Editing a minibinder against an ArnR1-like winged helix-turn-helix protein

The target, an ArnR1-like winged helix-turn-helix domain-containing protein from unclassified Nitrososphaerota, is represented by this sequence: MSAAYGTNLMSSVMEGKTISRKVNFRCKHEILRDILGYVKEQPRIKTHIMHHCNLSYTMLSFYLQLCIGMGLLVWDLSNSGALRITESGHRLFQVLMMLKGGM

The starting binder has 94 residues: SEELEEFLENFIRFNRLLRSEPIKDLSKEQMEYILRLLDFLIAFAEDNEAYVYFGGGEPPNIPGNYIFSSPAEAVEIARKLGIPVLDPDEEEEE

The site is a helical surface of the target, with nonpolar Leu32, Phe62, Leu66, Met70, Leu92, Val95, Met98 and Leu99 bordered by Lys28, His29 and Arg91. The binder meets it mainly through its first two helices and the loop between them. All structures and outcomes here are computed, and none is a laboratory measurement. Each variant is made from, and compared with, the best design so far, called the parent.

1. L35E replaces a helix 2 leucine that lies against the target's His29, Val95, Leu96, Leu99 and Met103. The predicted verdict is that the edit destabilizes binding. Glutamate hydrogen-bonds to His29 and still reaches Leu99, but the other contacts go and the binder shifts. The new bond probably cannot repay the cost of putting a charge on a nonpolar patch.

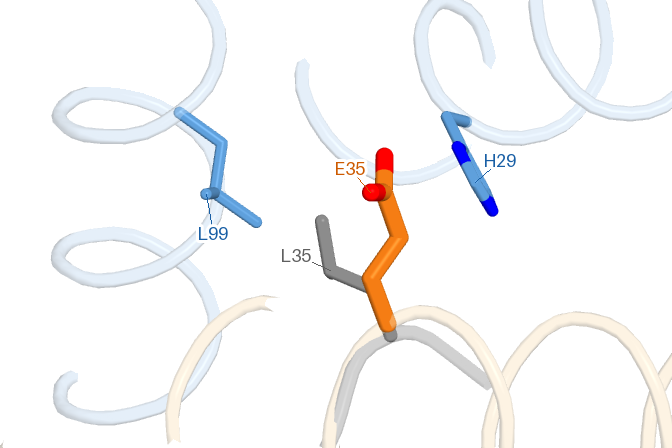
L35E beside target His29 and Leu99, with the old side chain gray, the new one orange and target residues blue. Here and below, any dashes link polar atoms that lie close in one sampled model; the description keeps to bonds found in a majority of the models.

2. E46Q alters a helix 2 glutamate that forms a salt bridge with target Lys28 and touches Phe62. Introducing it is predicted to lower binding. Glutamine keeps Phe62 and hydrogen-bonds to Lys28 in a shifted pose. With the shape nearly unchanged, lost charge attraction is a plausible cause.

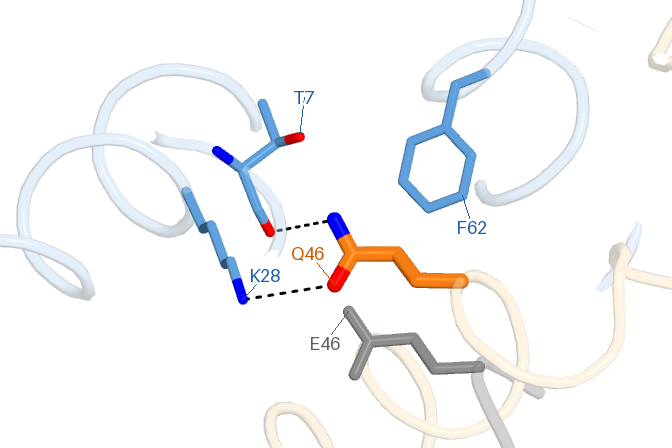
E46Q with target Thr7, Lys28 and Phe62.

3. F14A/Y51E/G55A spans both helices. Phe14 rests on target Met70 and Leu92, Tyr51 meets Phe62 and Gln65, and Gly55 has no consistent partner. With these edits in place, predicted binding falls sharply, and the binder cannot be placed reliably. Removing two aromatic contacts is a likely cause, though the edits cannot be weighed separately.

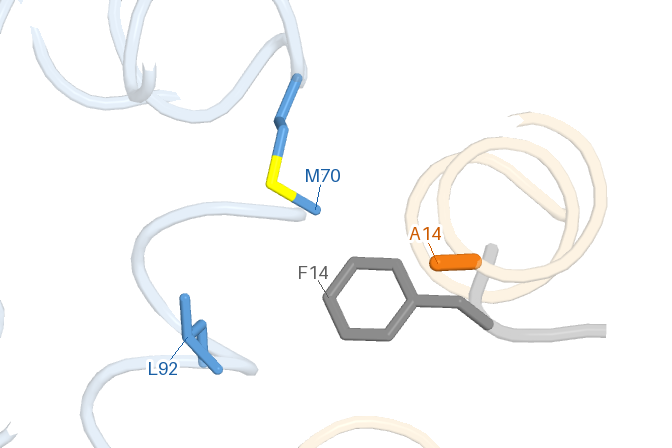
F14A with target Met70 and Leu92.

4. F11H/I42Y/A45W changes Phe11, which grazes target Gly69 and Met70; Ile42, which contacts Lys28, Phe62 and Leu66; and Ala45, which touches Phe62. Judged against the parent, the modeled hold is far looser, with no dependable arrangement. Two large rings a helical turn apart may crowd the interface, but histidine could also contribute.

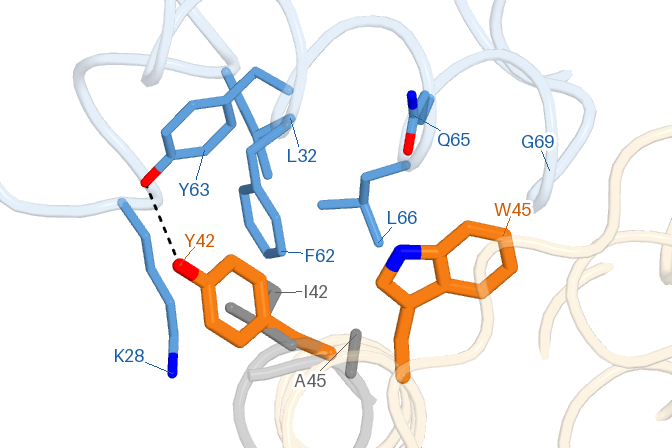
I42Y and A45W among target Lys28, Leu32, Phe62, Tyr63, Gln65, Leu66 and Gly69.

5. I42K changes only the isoleucine set among target Lys28, Phe62 and Leu66. In this variant the computed hold is much weaker, and the binder's position is uncertain. Lysine would bring a positive charge into nonpolar surroundings and close to Lys28, which suggests that a compact hydrocarbon suits this position.

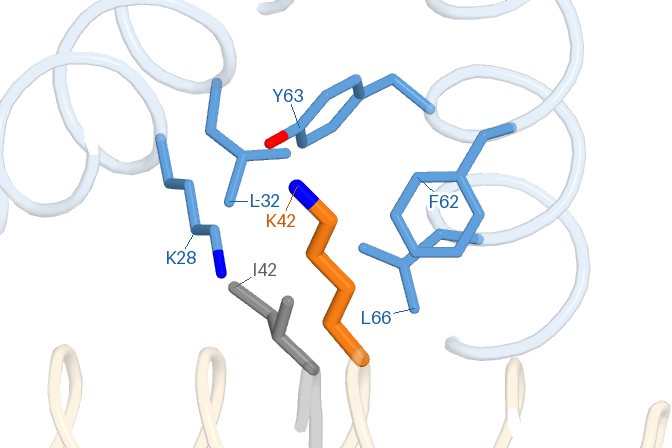
I42K among target Lys28, Leu32, Phe62, Tyr63 and Leu66.

6. M31F replaces a helix 2 methionine lying across target Val95, Met98 and Leu99. When it is modeled, the complex is severely destabilized and no trustworthy structure emerges. Both residues are hydrophobic, so shape is the likelier problem: a rigid ring cannot bend along a surface as methionine can.

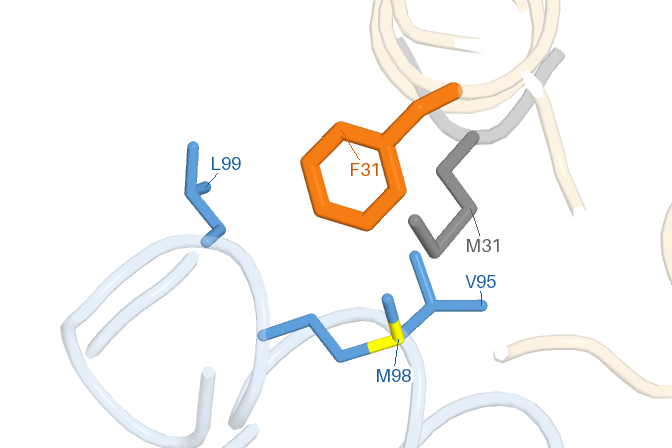
M31F with target Val95, Met98 and Leu99.

7. I23G/L35Y/E46F removes the loop side chain touching target Arg91, Gln94, Val95 and Met98, and replaces Leu35, near His29 and Leu99, and Glu46, paired with Lys28. The predicted verdict is neutral for binding. Gly23 has no lasting contact, Tyr35 retains target His29, Leu96 and Leu99, and Phe46 meets target Lys28, Met59 and Phe62. The pose shifts, and binder Lys24 and Leu26 engage Arg91. Gains may offset losses, so no single edit is shown to be harmless.

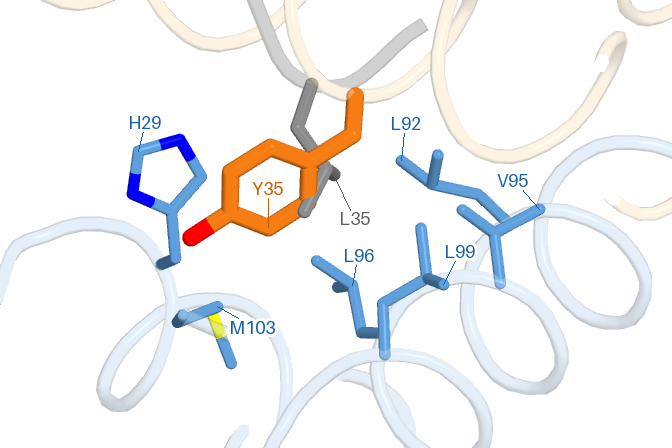
L35Y among target His29, Leu92, Val95, Leu96, Leu99 and Met103.

8. V52L lengthens a helix 2 residue that only brushes target Gly69 and Met70. Introducing it is expected to leave binding intact. Leucine still skims Gly69, apparently gaining little from its extra carbon. A backbone hydrogen bond between binder Phe54 and Gly69 disappears without evident cost.

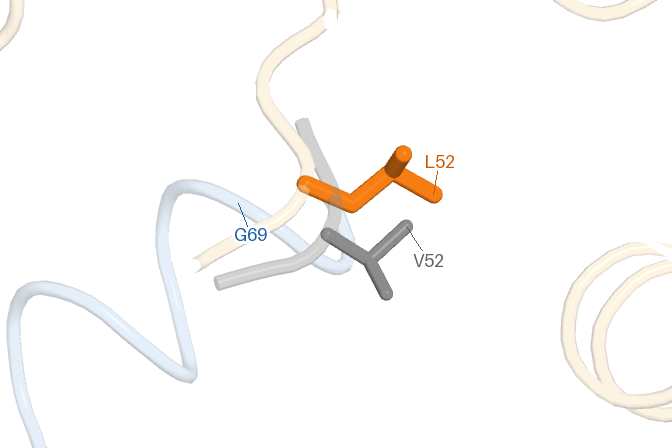
V52L beside target Gly69.

9. L38P replaces the leucine that reaches target Leu32, Met70 and Leu92 from the middle of helix 2. With proline in place, predicted binding drops steeply and the binder finds no convincing position. Proline is shorter and lacks the backbone NH that a helix needs, so it probably damages both the contact and its support.

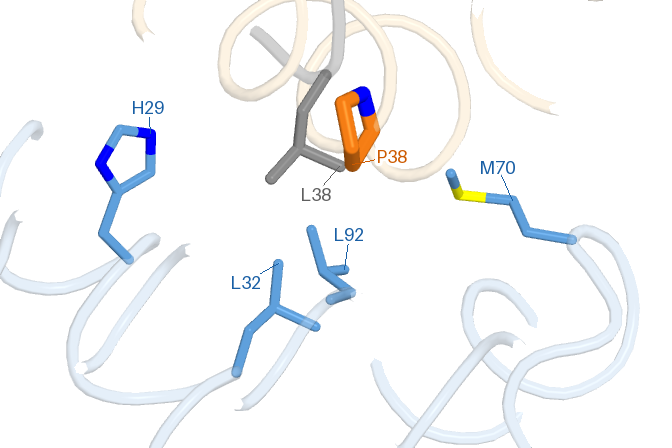
L38P with target His29, Leu32, Met70 and Leu92.

10. G56I adds a side chain at the end of helix 2, where glycine makes no regular target contact. Against the parent, the computed hold is neither firmer nor looser. Isoleucine finds no steady partner either, presumably because it is too far from the target.

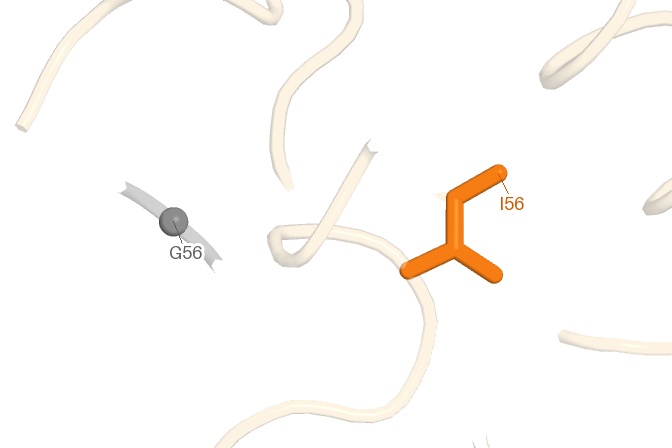
G56I, with no target residue near enough to be drawn.

11. A45F enlarges the helix 2 alanine that touches target Phe62. The predicted hold is stronger, and this variant becomes the parent. The ring keeps Phe62 and adds target Leu66 and Met70, while the binder shifts and loses the Phe54 backbone bond and Leu35's contact with Leu96. Phenylalanine likely fills nonpolar space that alanine leaves empty. Variant 4 therefore does not rule out a ring here, since its larger tryptophan came with other edits.

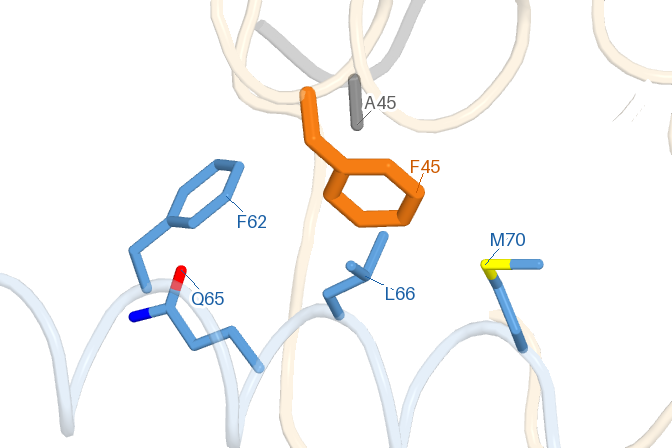
A45F with target Phe62, Gln65, Leu66 and Met70.

12. E32Q/L41F/F54Y alters Glu32, which grazes target Leu99; Leu41, which contacts Met70; and Phe54, which now has no steady partner. When it is modeled, the complex is essentially unaffected. Gln32 loses touch, Phe41 keeps Met70, and Tyr54 reaches target Ile68 and Trp75. Binder Leu35 and Leu38 lose some contacts, which may cancel the gains.

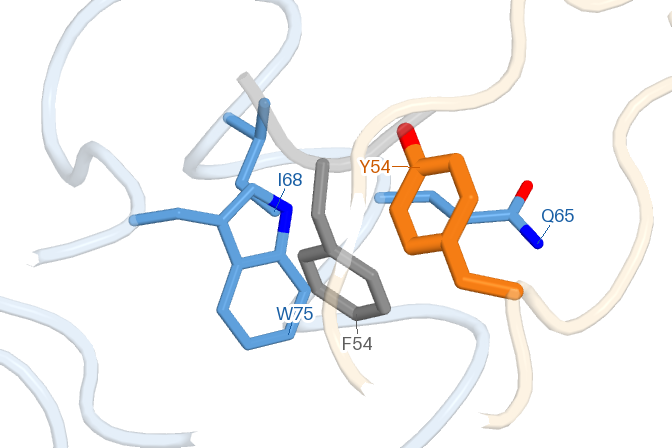
F54Y with target Gln65, Ile68 and Trp75.

13. I23V trims the loop isoleucine, which in this parent contacts target Arg91, Gln94 and Val95. The predicted verdict is stabilizing, and the edit is carried forward with A45F. Valine touches the same residues, so the contacts do not explain the gain.

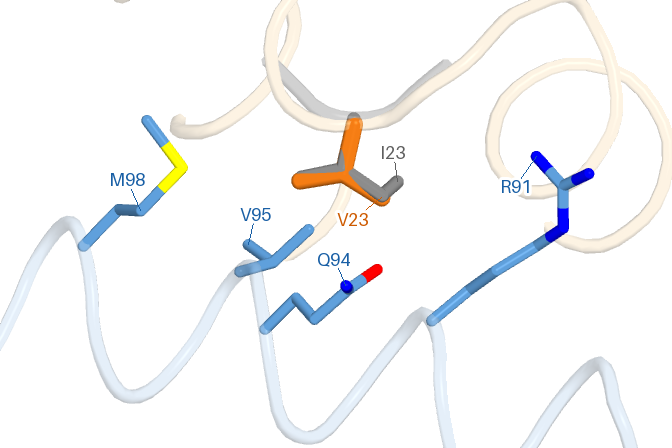
I23V with target Arg91, Gln94, Val95 and Met98.

14. M31K returns to the methionine over target Val95, Met98 and Leu99. Introducing lysine is predicted to leave binding about as it was, and the edit is not kept. Its chain preserves these contacts, while binder Asn15 gains a hydrogen bond to target Ser88 and Val23 reaches Met98. Together with M31F, this suggests that a slender, flexible chain matters here, perhaps because its tip can escape to water.

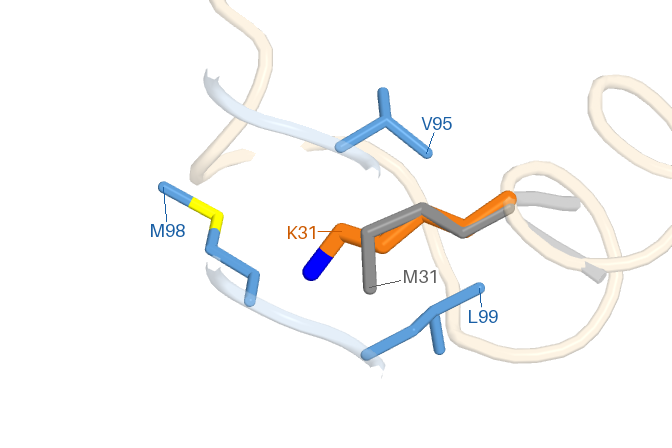
M31K with target Val95, Met98 and Leu99.

15. K28R/E49V/Y53E changes three helix 2 residues. The binder's Lys28 brushes target Leu99 and Met103, Glu49 has no consistent contact, and Tyr53 lies against Ile68. With these edits in place, predicted binding rises, and all three enter the parent. In a shifted pose, Arg28 rests on Leu99, Val49 meets target Phe62, and Glu53 has no steady partner. Better cover of nonpolar surface may be responsible, but no edit can be credited alone.

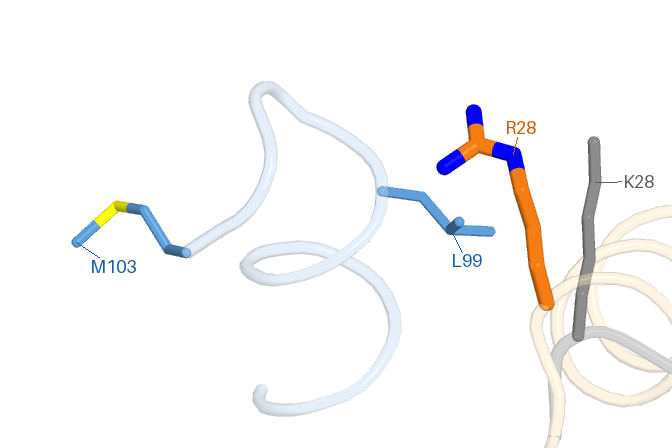
K28R with target Leu99 and Met103.

16. F11T shrinks a helix 1 residue that now sits against target Met70. Compared with the parent, the modeled hold is looser. Threonine still touches Met70, and binder Asn15 hydrogen-bonds to that residue's backbone, but the pose moves and binder Phe45 loses Gly69 and Met70. The ring at position 11 may help keep its neighbors seated.

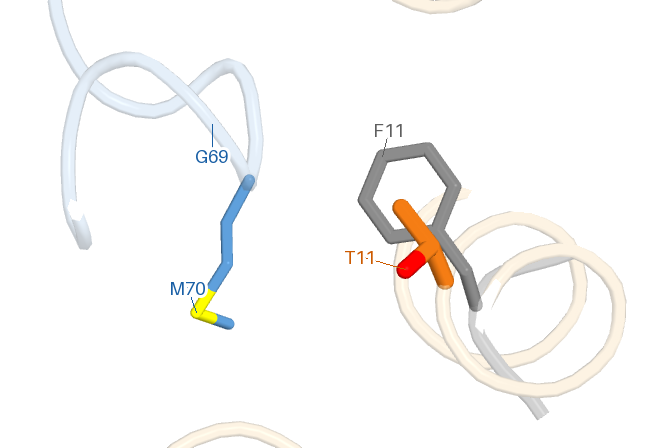
F11T with target Gly69 and Met70.

17. P60L replaces a loop proline in faint contact with target Ser61 and Gln65. In this variant the predicted hold is unchanged. The binder shifts and leucine makes no lasting contact, suggesting that this position contributes little.

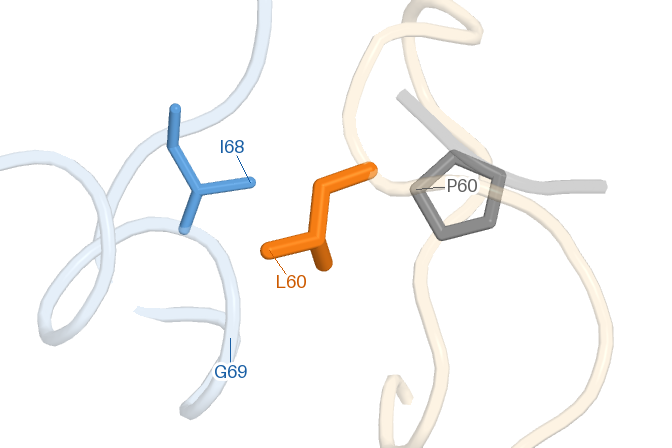
P60L with target Ile68 and Gly69.

18. R36Y replaces a helix 2 arginine that has no regular target partner. When it is modeled, the complex is about as stable as before. The pose shifts, but tyrosine also remains unengaged, so its ring probably adds no useful buried surface.

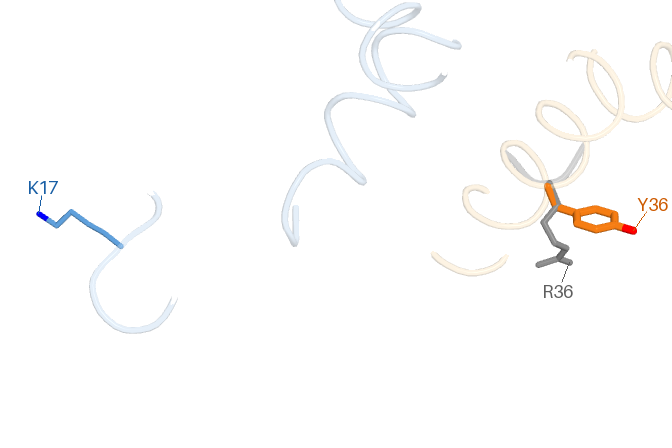
R36Y with target Lys17.

The best design overall is variant 15, which carries I23V/K28R/A45F/E49V/Y53E. It is predicted to bind far better than the starting design, and its interface is modeled with confidence.

Its sequence is: SEELEEFLENFIRFNRLLRSEPVKDLSREQMEYILRLLDFLIAFFEDNVAYVEFGGGEPPNIPGNYIFSSPAEAVEIARKLGIPVLDPDEEEEE

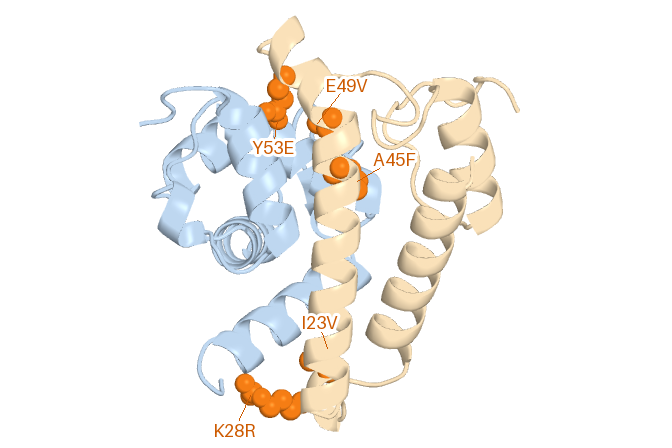
The final complex, with the target pale blue, the binder pale orange and the side chains that differ from the start as orange spheres.

The predictions favor a binder that lays a continuous nonpolar face along this target. Binder Phe11, Phe14, Leu38 and Leu41 gather around target Met70, with Phe14 and Leu38 also covering Leu92. Compact Ile42 and aromatic Phe45 share target Leu66, while Phe45 and Val49 cover Phe62. Toward target Val95 and Leu99, the favored choices are a hydrophobic residue at binder position 35, a flexible unbranched chain at 31 and valine at 23.

Polar contacts border this face: binder Asp39 bonds to target His29, Arg19 to Ser88, and the loop backbone to Arg91. Glutamate is preferred to glutamine at binder position 46, although its salt bridge is absent from the final model.

The predictions argue against glutamate at 35, lysine at 42, phenylalanine at 31, threonine at 11 and proline at 38. Larger hydrophobic side chains at the outlying positions 36, 52, 56 and 60 bring no computed gain. Added bulk is favored where it can reach uncovered nonpolar surface, as it does at position 45.